Researcher: The target is a sigma factor-like helix-turn-helix DNA-binding protein from Candidatus Binatus sp.: MKRQLNARKSTLPDVNHREDEARQLLAALPSQEQRIVRMRFGIDSEDYAVKEVARVLGISEAEVRTVEDKFLGRFRQTGPT

The starting minibinder is: MPALSEEDRRILESMARQIAENLGLESEEERREILERLRKAARSFAAAEFWFFVRFFRIYSRGKEGIREFLRRLLKLAQ

Structure prediction before any mutation:
Amino acid sequence: MKRQLNARKSTLPDVNHREDEARQLLAALPSQEQRIVRMRFGIDSEDYAVKEVARVLGISEAEVRTVEDKFLGRFRQTGPT
Amino acid sequence: MPALSEEDRRILESMARQIAENLGLESEEERREILERLRKAARSFAAAEFWFFVRFFRIYSRGKEGIREFLRRLLKLAQ
């Protein structure tokens, strides 16, 4: 009998399933925006500070923040203020 | 996913506790209000969006001003 090869897997498969959908969401973004989000949030890489993303991609910190804010807007719940 | 899984709820409870601790808010009422805001936001998320929501929290929480910024951008966004 195989050892319980997935004794710890209940959490990992759930994360991988969500991660795959997260990657699909990123793939729908324009290339530069996808790169910014991936680097800022450590998807398939280390996470980078805003200044580092700007330096690596050759863009301004303001542009990095603008893209990040736009992406975060997808997750804001809508509602009256 | 219309309902939050047990794991998702535990994650949100942990986030609410960490936020309250970071802000020096010790009352259960304040922690519960934070948790309710997290739950409200999460109810509208697909799996990908929930994954990013938790990821944003982890990234922002590494810096002290990051949790306040997380609250401003993602929870105060309910405003």
């Amino acid at each position: 009998m195989k050892r319980q090869l997935n004794a710890r897997k209940s959490t990992l498969p759930d994360v991988n399933h969500r991660e795959d959908e997260a990657r699909q969401l990123l793939a729908a973004l324009p290339s530069q925006e996808q790169r910014i989000v991936r680097m800022r949030f450590g998807i398939d890489s280390e996470d980078y500070a805003v200044k580092e993303v700007a330096r690596v991609l050759g863009i301004s910190e303001a542009e990095v923040r603008t893209v990040e804010d736009k992406f975060l807007g997808r997750f804001r719940q809508t509602g009256p203020t | 996913m219309p309902a939050l899984s047990e794991e998702d709820r535990r994650i949100l409870e942990s986030m609410a506790r960490q936020i309250a601790e970071n802000l020096g808010l010790e009352s259960e009422e304040e922690r519960r209000e934070i948790l309710e805001r997290l739950r409200k936001a999460a109810r509208s998320f697909a799996a990908a969006e929930f994954w990013f929501f938790v990821r944003f929290f982890r990234i922002y929480s590494r810096g002290k001003e990051g949790i306040r910024e997380f609250l401003r951008r993602l929870l105060k966004l309910a405003q």

What does the site look like?

Modeller: The target offers a hydrophobic patch, including A22, L25, L26, F41, I43, F71, L72 and F75, bordered by charged residues such as R18, D47, E68 and D69. Binder helix 3 covers it with W51, F52 and F56, while helices 1 and 4 form salt bridges at the edges. All structures and effects on binding here are computed rather than measured. Each variant is built on and compared with the incumbent, the best design so far.

Researcher: What happens with A41S/W51T/F52Y/L77E?

Modeller: Binder W51 lies against target R18, E19, A22 and I43, and F52 sits in the hydrophobic patch. The binder's A41 backbone hydrogen-bonds to target Q77, and L77 touches target R76. The variant is predicted to be severely damaging, with no reliable placement. Shrinking one aromatic and adding a hydroxyl to another may spoil the nonpolar packing, though no single change can be blamed.

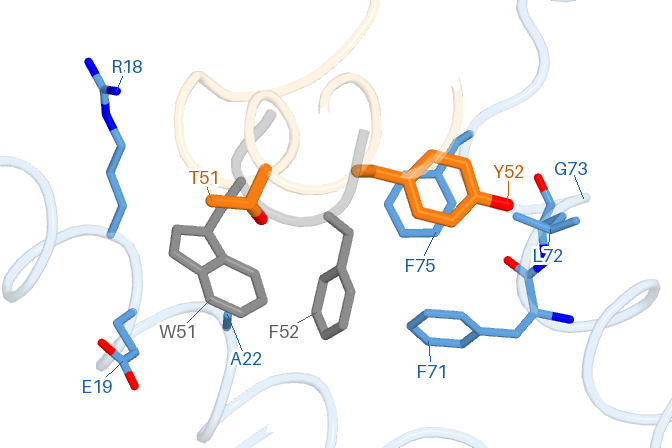
F52Y and W51T overlaid on the incumbent's pose, with old side chains gray, new ones orange and target residues, including R18, A22 and F75, blue. Each close-up shows one of several predicted models, with close polar atoms joined by dashes; the description keeps to bonds found in a majority of the models.

Researcher: And E7D/F45E/F52L/F56R?

Modeller: Binder E7 grazes target D14. All three phenylalanines touch target F75, with F56 also meeting target F41, F71 and L72. This is predicted to be strongly deleterious, and no dependable pose emerges. Replacing rings with charges beside a hydrophobic surface is a plausible cause.

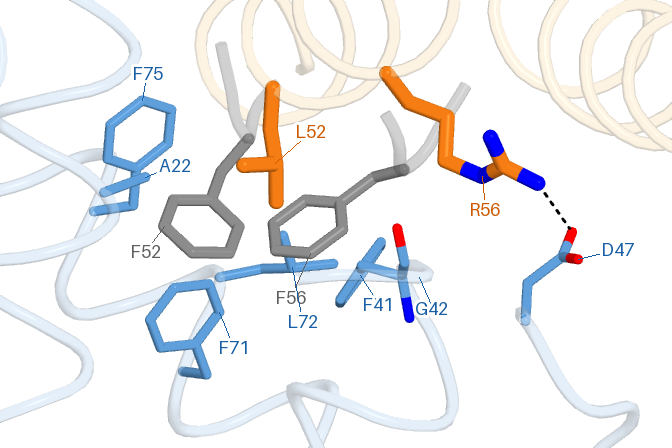
F52L and F56R, shown with target A22, F41, F71 and F75.

Researcher: What about Y60E alone?

Modeller: Y60, on binder helix 3, rests on target F41 and hydrogen-bonds to target E68. Glutamate is predicted to be highly damaging. The pose becomes uncertain, perhaps because the new negative charge repels E68.

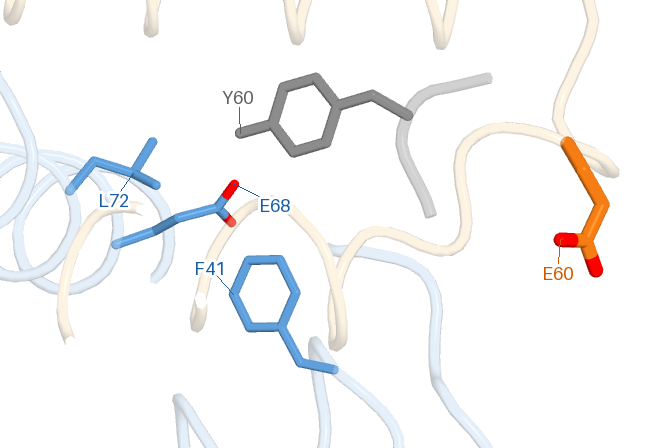
Y60E laid onto the incumbent's pose, with target F41, E68 and L72.

Researcher: How does S14E/W51Y/F56Y/L77W fare?

Modeller: S14, on binder helix 1, has no consistent partner. W51 and F56 flank F52 on the patch, and L77, on helix 4, meets target R76. The combination is predicted to be beneficial and becomes the incumbent.

Binder Y51 keeps the tryptophan's partners and adds target V15, Y56 retains target F41 and L72, and W77 makes no lasting contact. Binder E14 and M15 now reach target L12, while E7 and D8 engage target H17. This wider use of helix 1 may outweigh losses such as binder R62's salt bridge to target D47, but the credit belongs to the set.

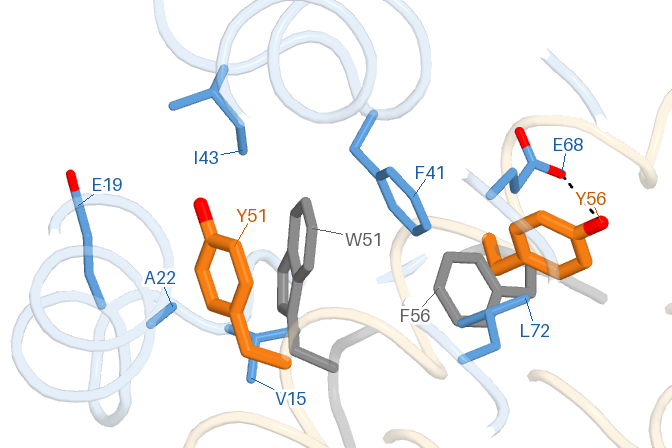
W51Y and F56Y, with target V15, E19, A22, F41, I43 and L72.

Researcher: What does Q18I/A48G do?

Modeller: Binder Q18, on helix 1, brushes target T11 and L12, and A48, early in helix 3, sits against target E21 and L25. The pair is predicted to be advantageous and is carried forward. Both new residues touch only lightly, but binder F52 gains target V37, and binder S44 and F45 gain target R76. Removing a methyl group may let helix 3 settle differently, although neither change is isolated.

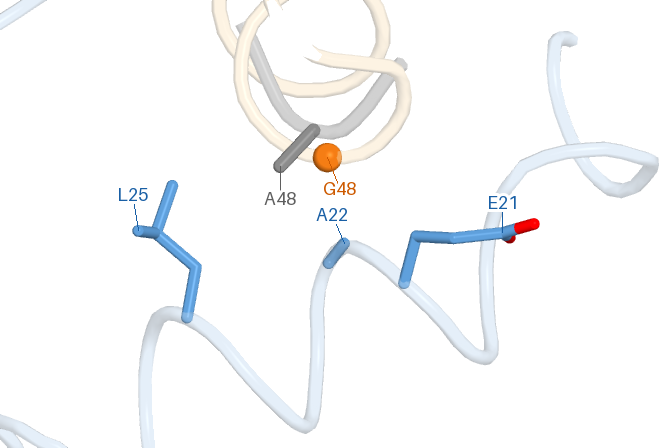
A48G beside target E21, A22 and L25.

Researcher: And A47P/E49D/I59T/W77F?

Modeller: In the incumbent, A47 touches target R18 and E21, E49 target F75, and I59 target R40 and F41. W77 now lies on target L72 and F75 and hydrogen-bonds to the L72 backbone. The variant is predicted to be strongly deleterious.

Binder P47 keeps alanine's contacts and D49 gains a salt bridge to target R74, but T59 only skims the surface and F77 has no stable contact. Lost packing at those two positions, along with the indole's hydrogen bond donor, may be the cost.

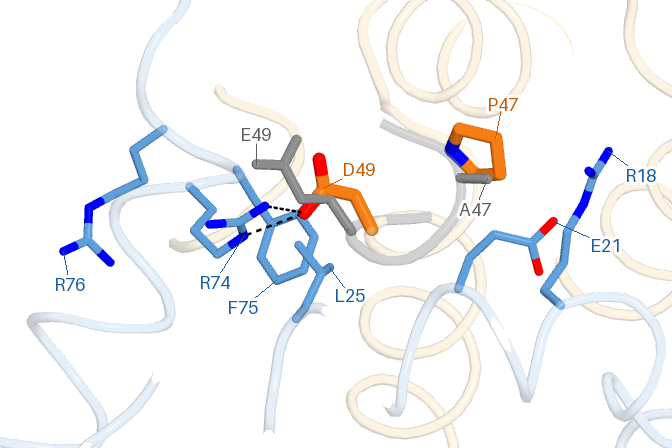
E49D and A47P, with target R18, E21, R74 and F75.

Researcher: What does F52L do by itself?

Modeller: Binder F52 spans target A22, L25, L26, V37, F41, I43, F71 and F75. Leucine is predicted to be severely damaging. It loses L25, L26 and V37, and binder helix 1 lets go of target H17. Hydrophobicity alone seems insufficient, as the pocket probably needs the ring's reach.

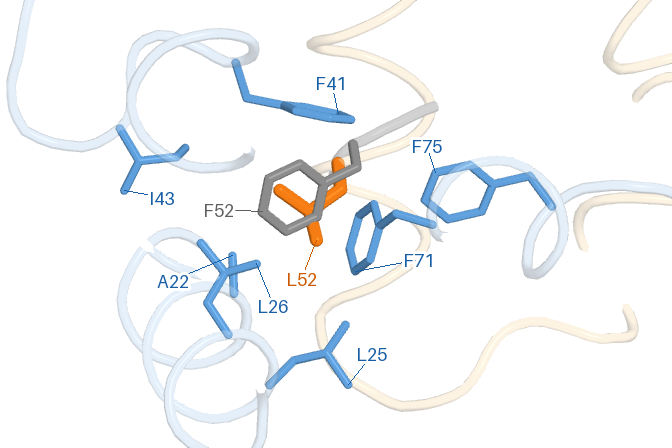
F52L among target A22, L25, L26, F41, I43, F71 and F75.

Researcher: How about Y60Q?

Modeller: In the current model, binder Y60 hydrogen-bonds to target R40 and E68. Glutamine is predicted to be beneficial and joins the incumbent. Q60 has no persistent contact, while binder R58 gains a hydrogen bond to the target's P13 backbone and I59 shifts from target R40 to D47. Local contacts don't explain the gain. Still, the contrast with glutamate suggests that charge, more than losing the ring, underlies that earlier result.

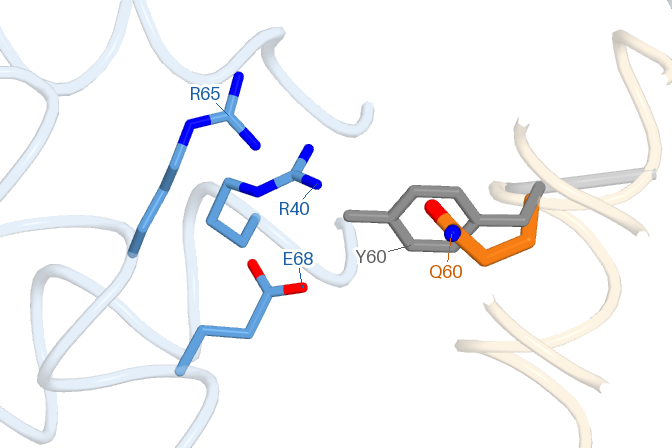
Y60Q with target R40, R65 and E68.

Researcher: What comes of E14K/E49W/I59K/K76R?

Modeller: Binder E14 hydrogen-bonds to target T11 and touches L12. E49 meets target F75, I59 target F41 and D47, and K76 grazes target R76. Together the changes are predicted to be highly deleterious.

Binder W49 spreads across target L25, F71, R74 and F75, but F52 loses target L25 and V37, and K14 lacks the hydrogen bond. K59 bonds to the target's R40 backbone while bringing like charges together. Repulsion there and crowding of F52 could both contribute.

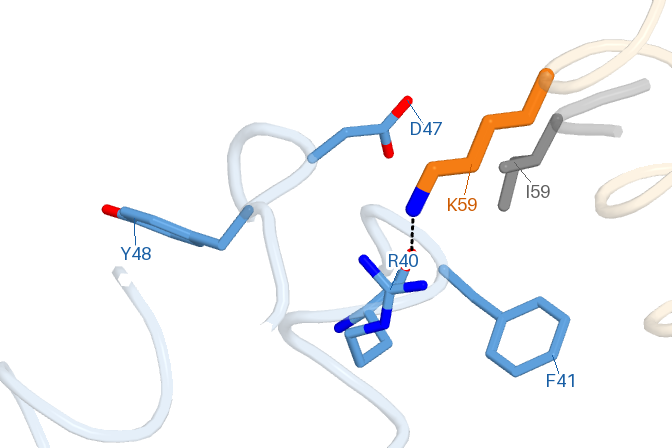
I59K with target R40, F41, D47 and Y48.

Researcher: And D8L/S44L/E49M/Y51N?

Modeller: Binder D8 hydrogen-bonds to target H17 and pairs with target R18, which Y51 also covers along with V15, E19, A22 and I43. S44 brushes target R76, and E49 touches target F75. The set is predicted to be very damaging and yields no trustworthy pose. Removing both a counter-charge and a ring around R18 may be responsible.

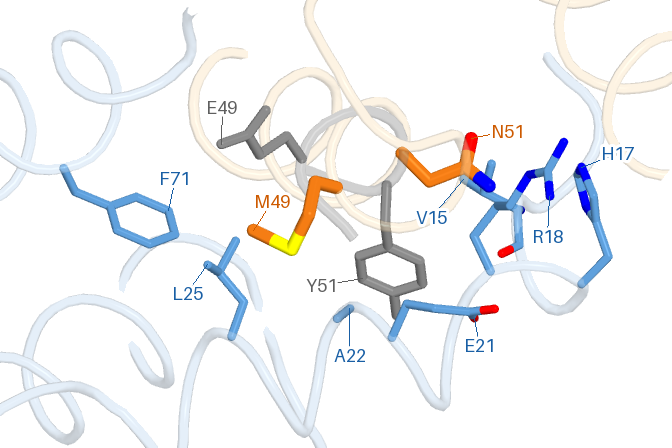
E49M and Y51N on the incumbent's pose, with target V15, R18, A22 and L25.

Researcher: What about S44G/E49L?

Modeller: These replace the light contact from binder helix 2 to target R76 and the contact from helix 3 to target F75. The pair is predicted to be strongly deleterious, leaving the placement unresolved. Such modest contacts don't explain it, though glycine might loosen the end of helix 2.

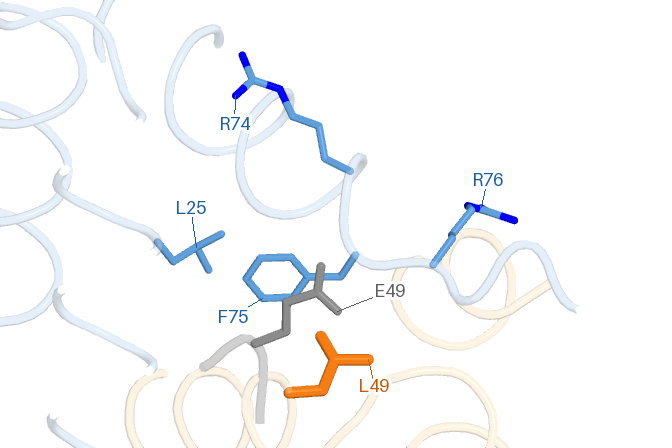
E49L overlaid on the incumbent's pose, with target L25, R74, F75 and R76.

Researcher: How does E14A/Y51F/R62Y/W77R compare?

Modeller: Binder E14 bonds to target T11, Y51 covers the target surface around R18, R62 again pairs with target D47, and W77 holds target L72 and F75. This variant is predicted to be severely damaging, without a convincing pose. It gives up several polar groups and the indole's packing at once, so the importance of Y51's hydroxyl remains unknown.

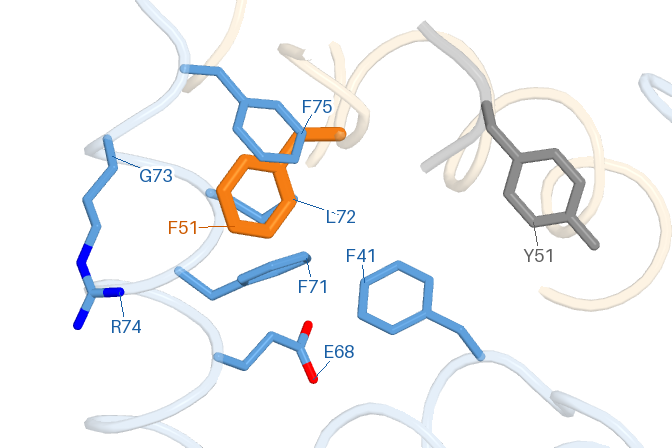
Y51F on the incumbent's pose, with target F41, F71, L72 and F75 drawn.

Researcher: And R43K/S44M/F57Y/R73F?

Modeller: Binder R43 has no regular partner, and S44 skims target R76. F57 touches target L12, while R73, on helix 4, lies along target L72 and forms a salt bridge with D69. The result is predicted to be highly deleterious, with no clear binding geometry. Losing that salt bridge is one candidate cause, and a hydroxyl near L12 is another.

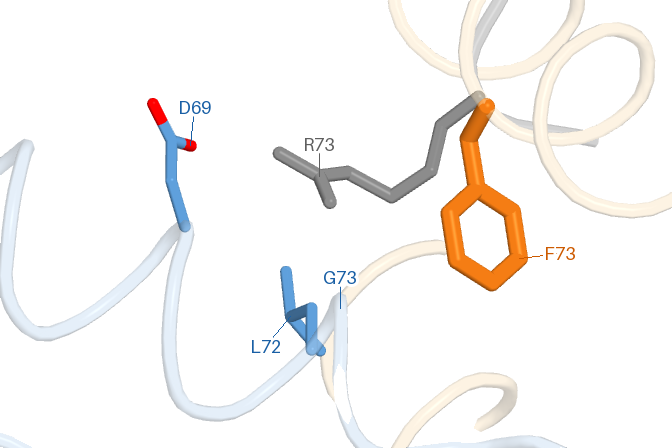
R73F laid onto the incumbent's pose, with target D69, L72 and G73.

Researcher: What does R58Y do?

Modeller: R58, on binder helix 3, hydrogen-bonds to the target backbone at L12 and P13 and pairs with target D14. Tyrosine is predicted to be very damaging. No reliable pose remains, plausibly because tyrosine supplies neither the positive charge nor the multiple hydrogen bond donors that suit this loop.

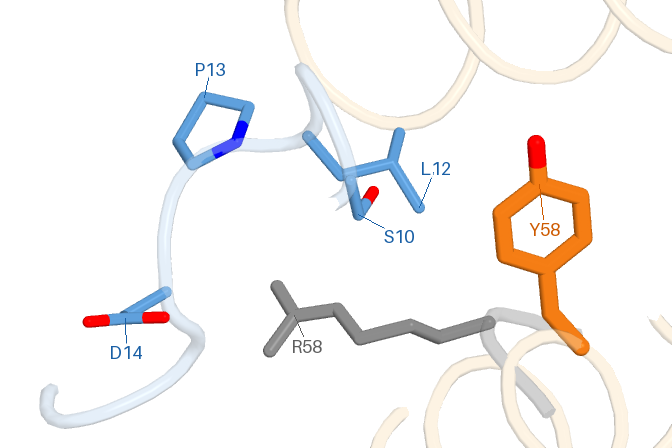
R58Y on the incumbent's pose, with target S10, L12, P13 and D14.

Researcher: What about S44F/F50L/F52Y/R55K?

Modeller: Binder S44 grazes target R76, F50 touches target V15, F52 fills the pocket, and R55 bonds to the target backbone at F41 and G42. The combination is predicted to be strongly deleterious and cannot be placed with confidence. Burying a hydroxyl at position 52 could be costly, as could losing arginine's bonding geometry, but neither is isolated.

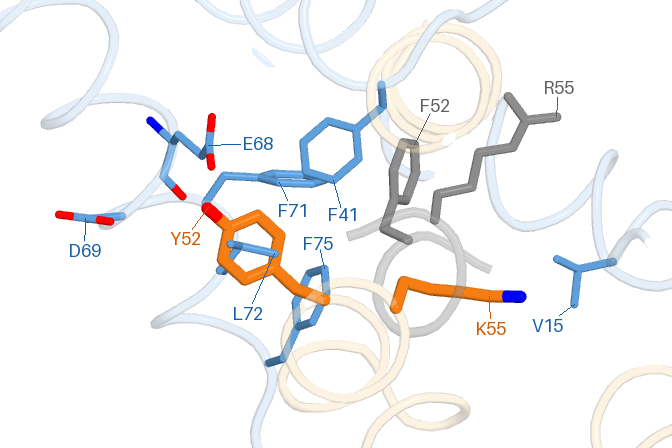
F52Y and R55K overlaid on the incumbent's pose, with target V15, F41, F71 and F75.

Researcher: And F57E?

Modeller: F57, on binder helix 3, rests against target L12. Glutamate is predicted to be severely damaging, and the pose is uncertain. A carboxylate is a poor partner for leucine, and the ring may also support the binder's own fold.

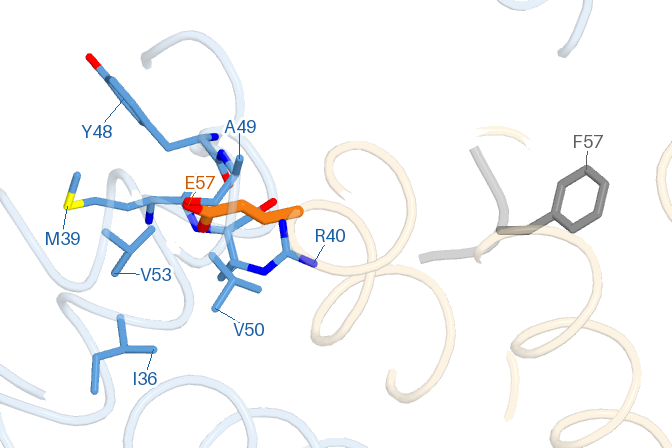
F57E on the incumbent's pose, with target I36, M39, R40 and Y48 drawn.

Researcher: What happens with A47P alone?

Modeller: Binder A47, at the start of helix 3, touches target E21. Proline is predicted to be advantageous and is kept. It retains that contact, while binder V54 gains target L12 and R73 loses its packing against target D69 but keeps the salt bridge. Proline often suits a helix's first turn and may steady this one. That suggests the earlier variant containing A47P suffers from its other changes, although the background differs.

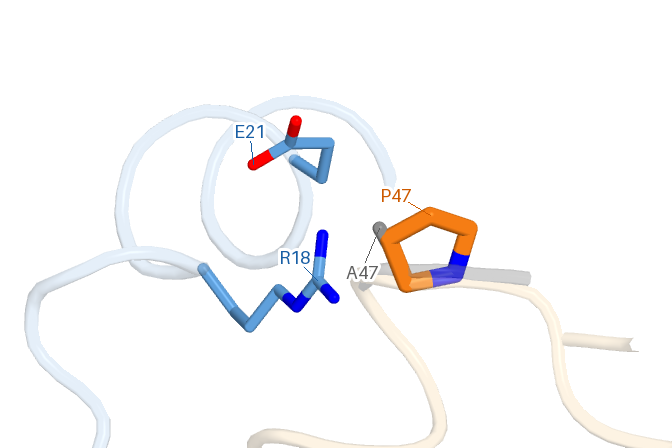
A47P beside target R18 and E21.

Researcher: Which design is best overall?

Modeller: The one carrying S14E/Q18I/A47P/A48G/W51Y/F56Y/Y60Q/L77W. Relative to the start, this set is predicted to be strongly beneficial, and the interface is modelled with confidence. Its sequence is: MPALSEEDRRILEEMARIIAENLGLESEEERREILERLRKAARSFAPGEFYFFVRYFRIQSRGKEGIREFLRRLLKWAQ

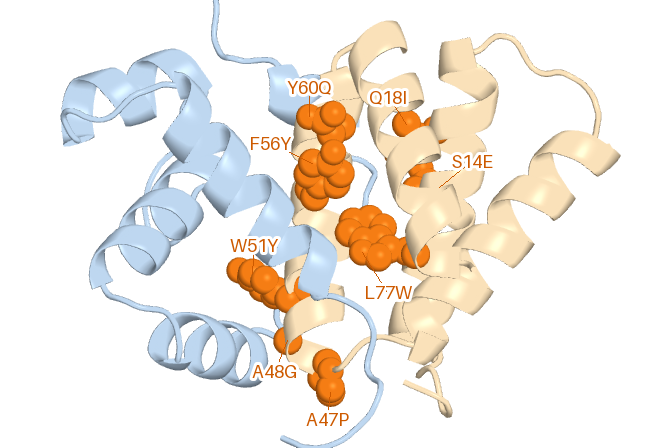
The final complex, with the target pale blue, the binder pale orange and side chains that differ from the start as orange spheres.

Researcher: What does this target want from a binder?

Modeller: The predictions favor an aromatic face on helix 3, centered on phenylalanine at binder position 52. Y51 and Y56 flank it, F45 and W77 cover target F75, and I59 lies against target F41. Proline suits position 47, with glycine accommodated beside it.

They also favor engaging the target loop from T11 to R18. Binder I11, M15, V54 and F57 give target L12 nonpolar neighbors, E14 bonds to target T11, and D8 pairs with target R18. Arginine is preferred to tyrosine at binder position 58, although its loop bonds are not among the final model's main contacts. Elsewhere, binder R55 bonds to the target's F41 backbone and R73 complements target D69, though neither is changed alone.

The clearest things to avoid are leucine at binder position 52, glutamate at 57 or 60, and tyrosine at 58, whereas neutral glutamine suits 60. Combined variants warn more tentatively against tyrosine at 52, small polar residues at 51, lysine at 59 and giving up W77.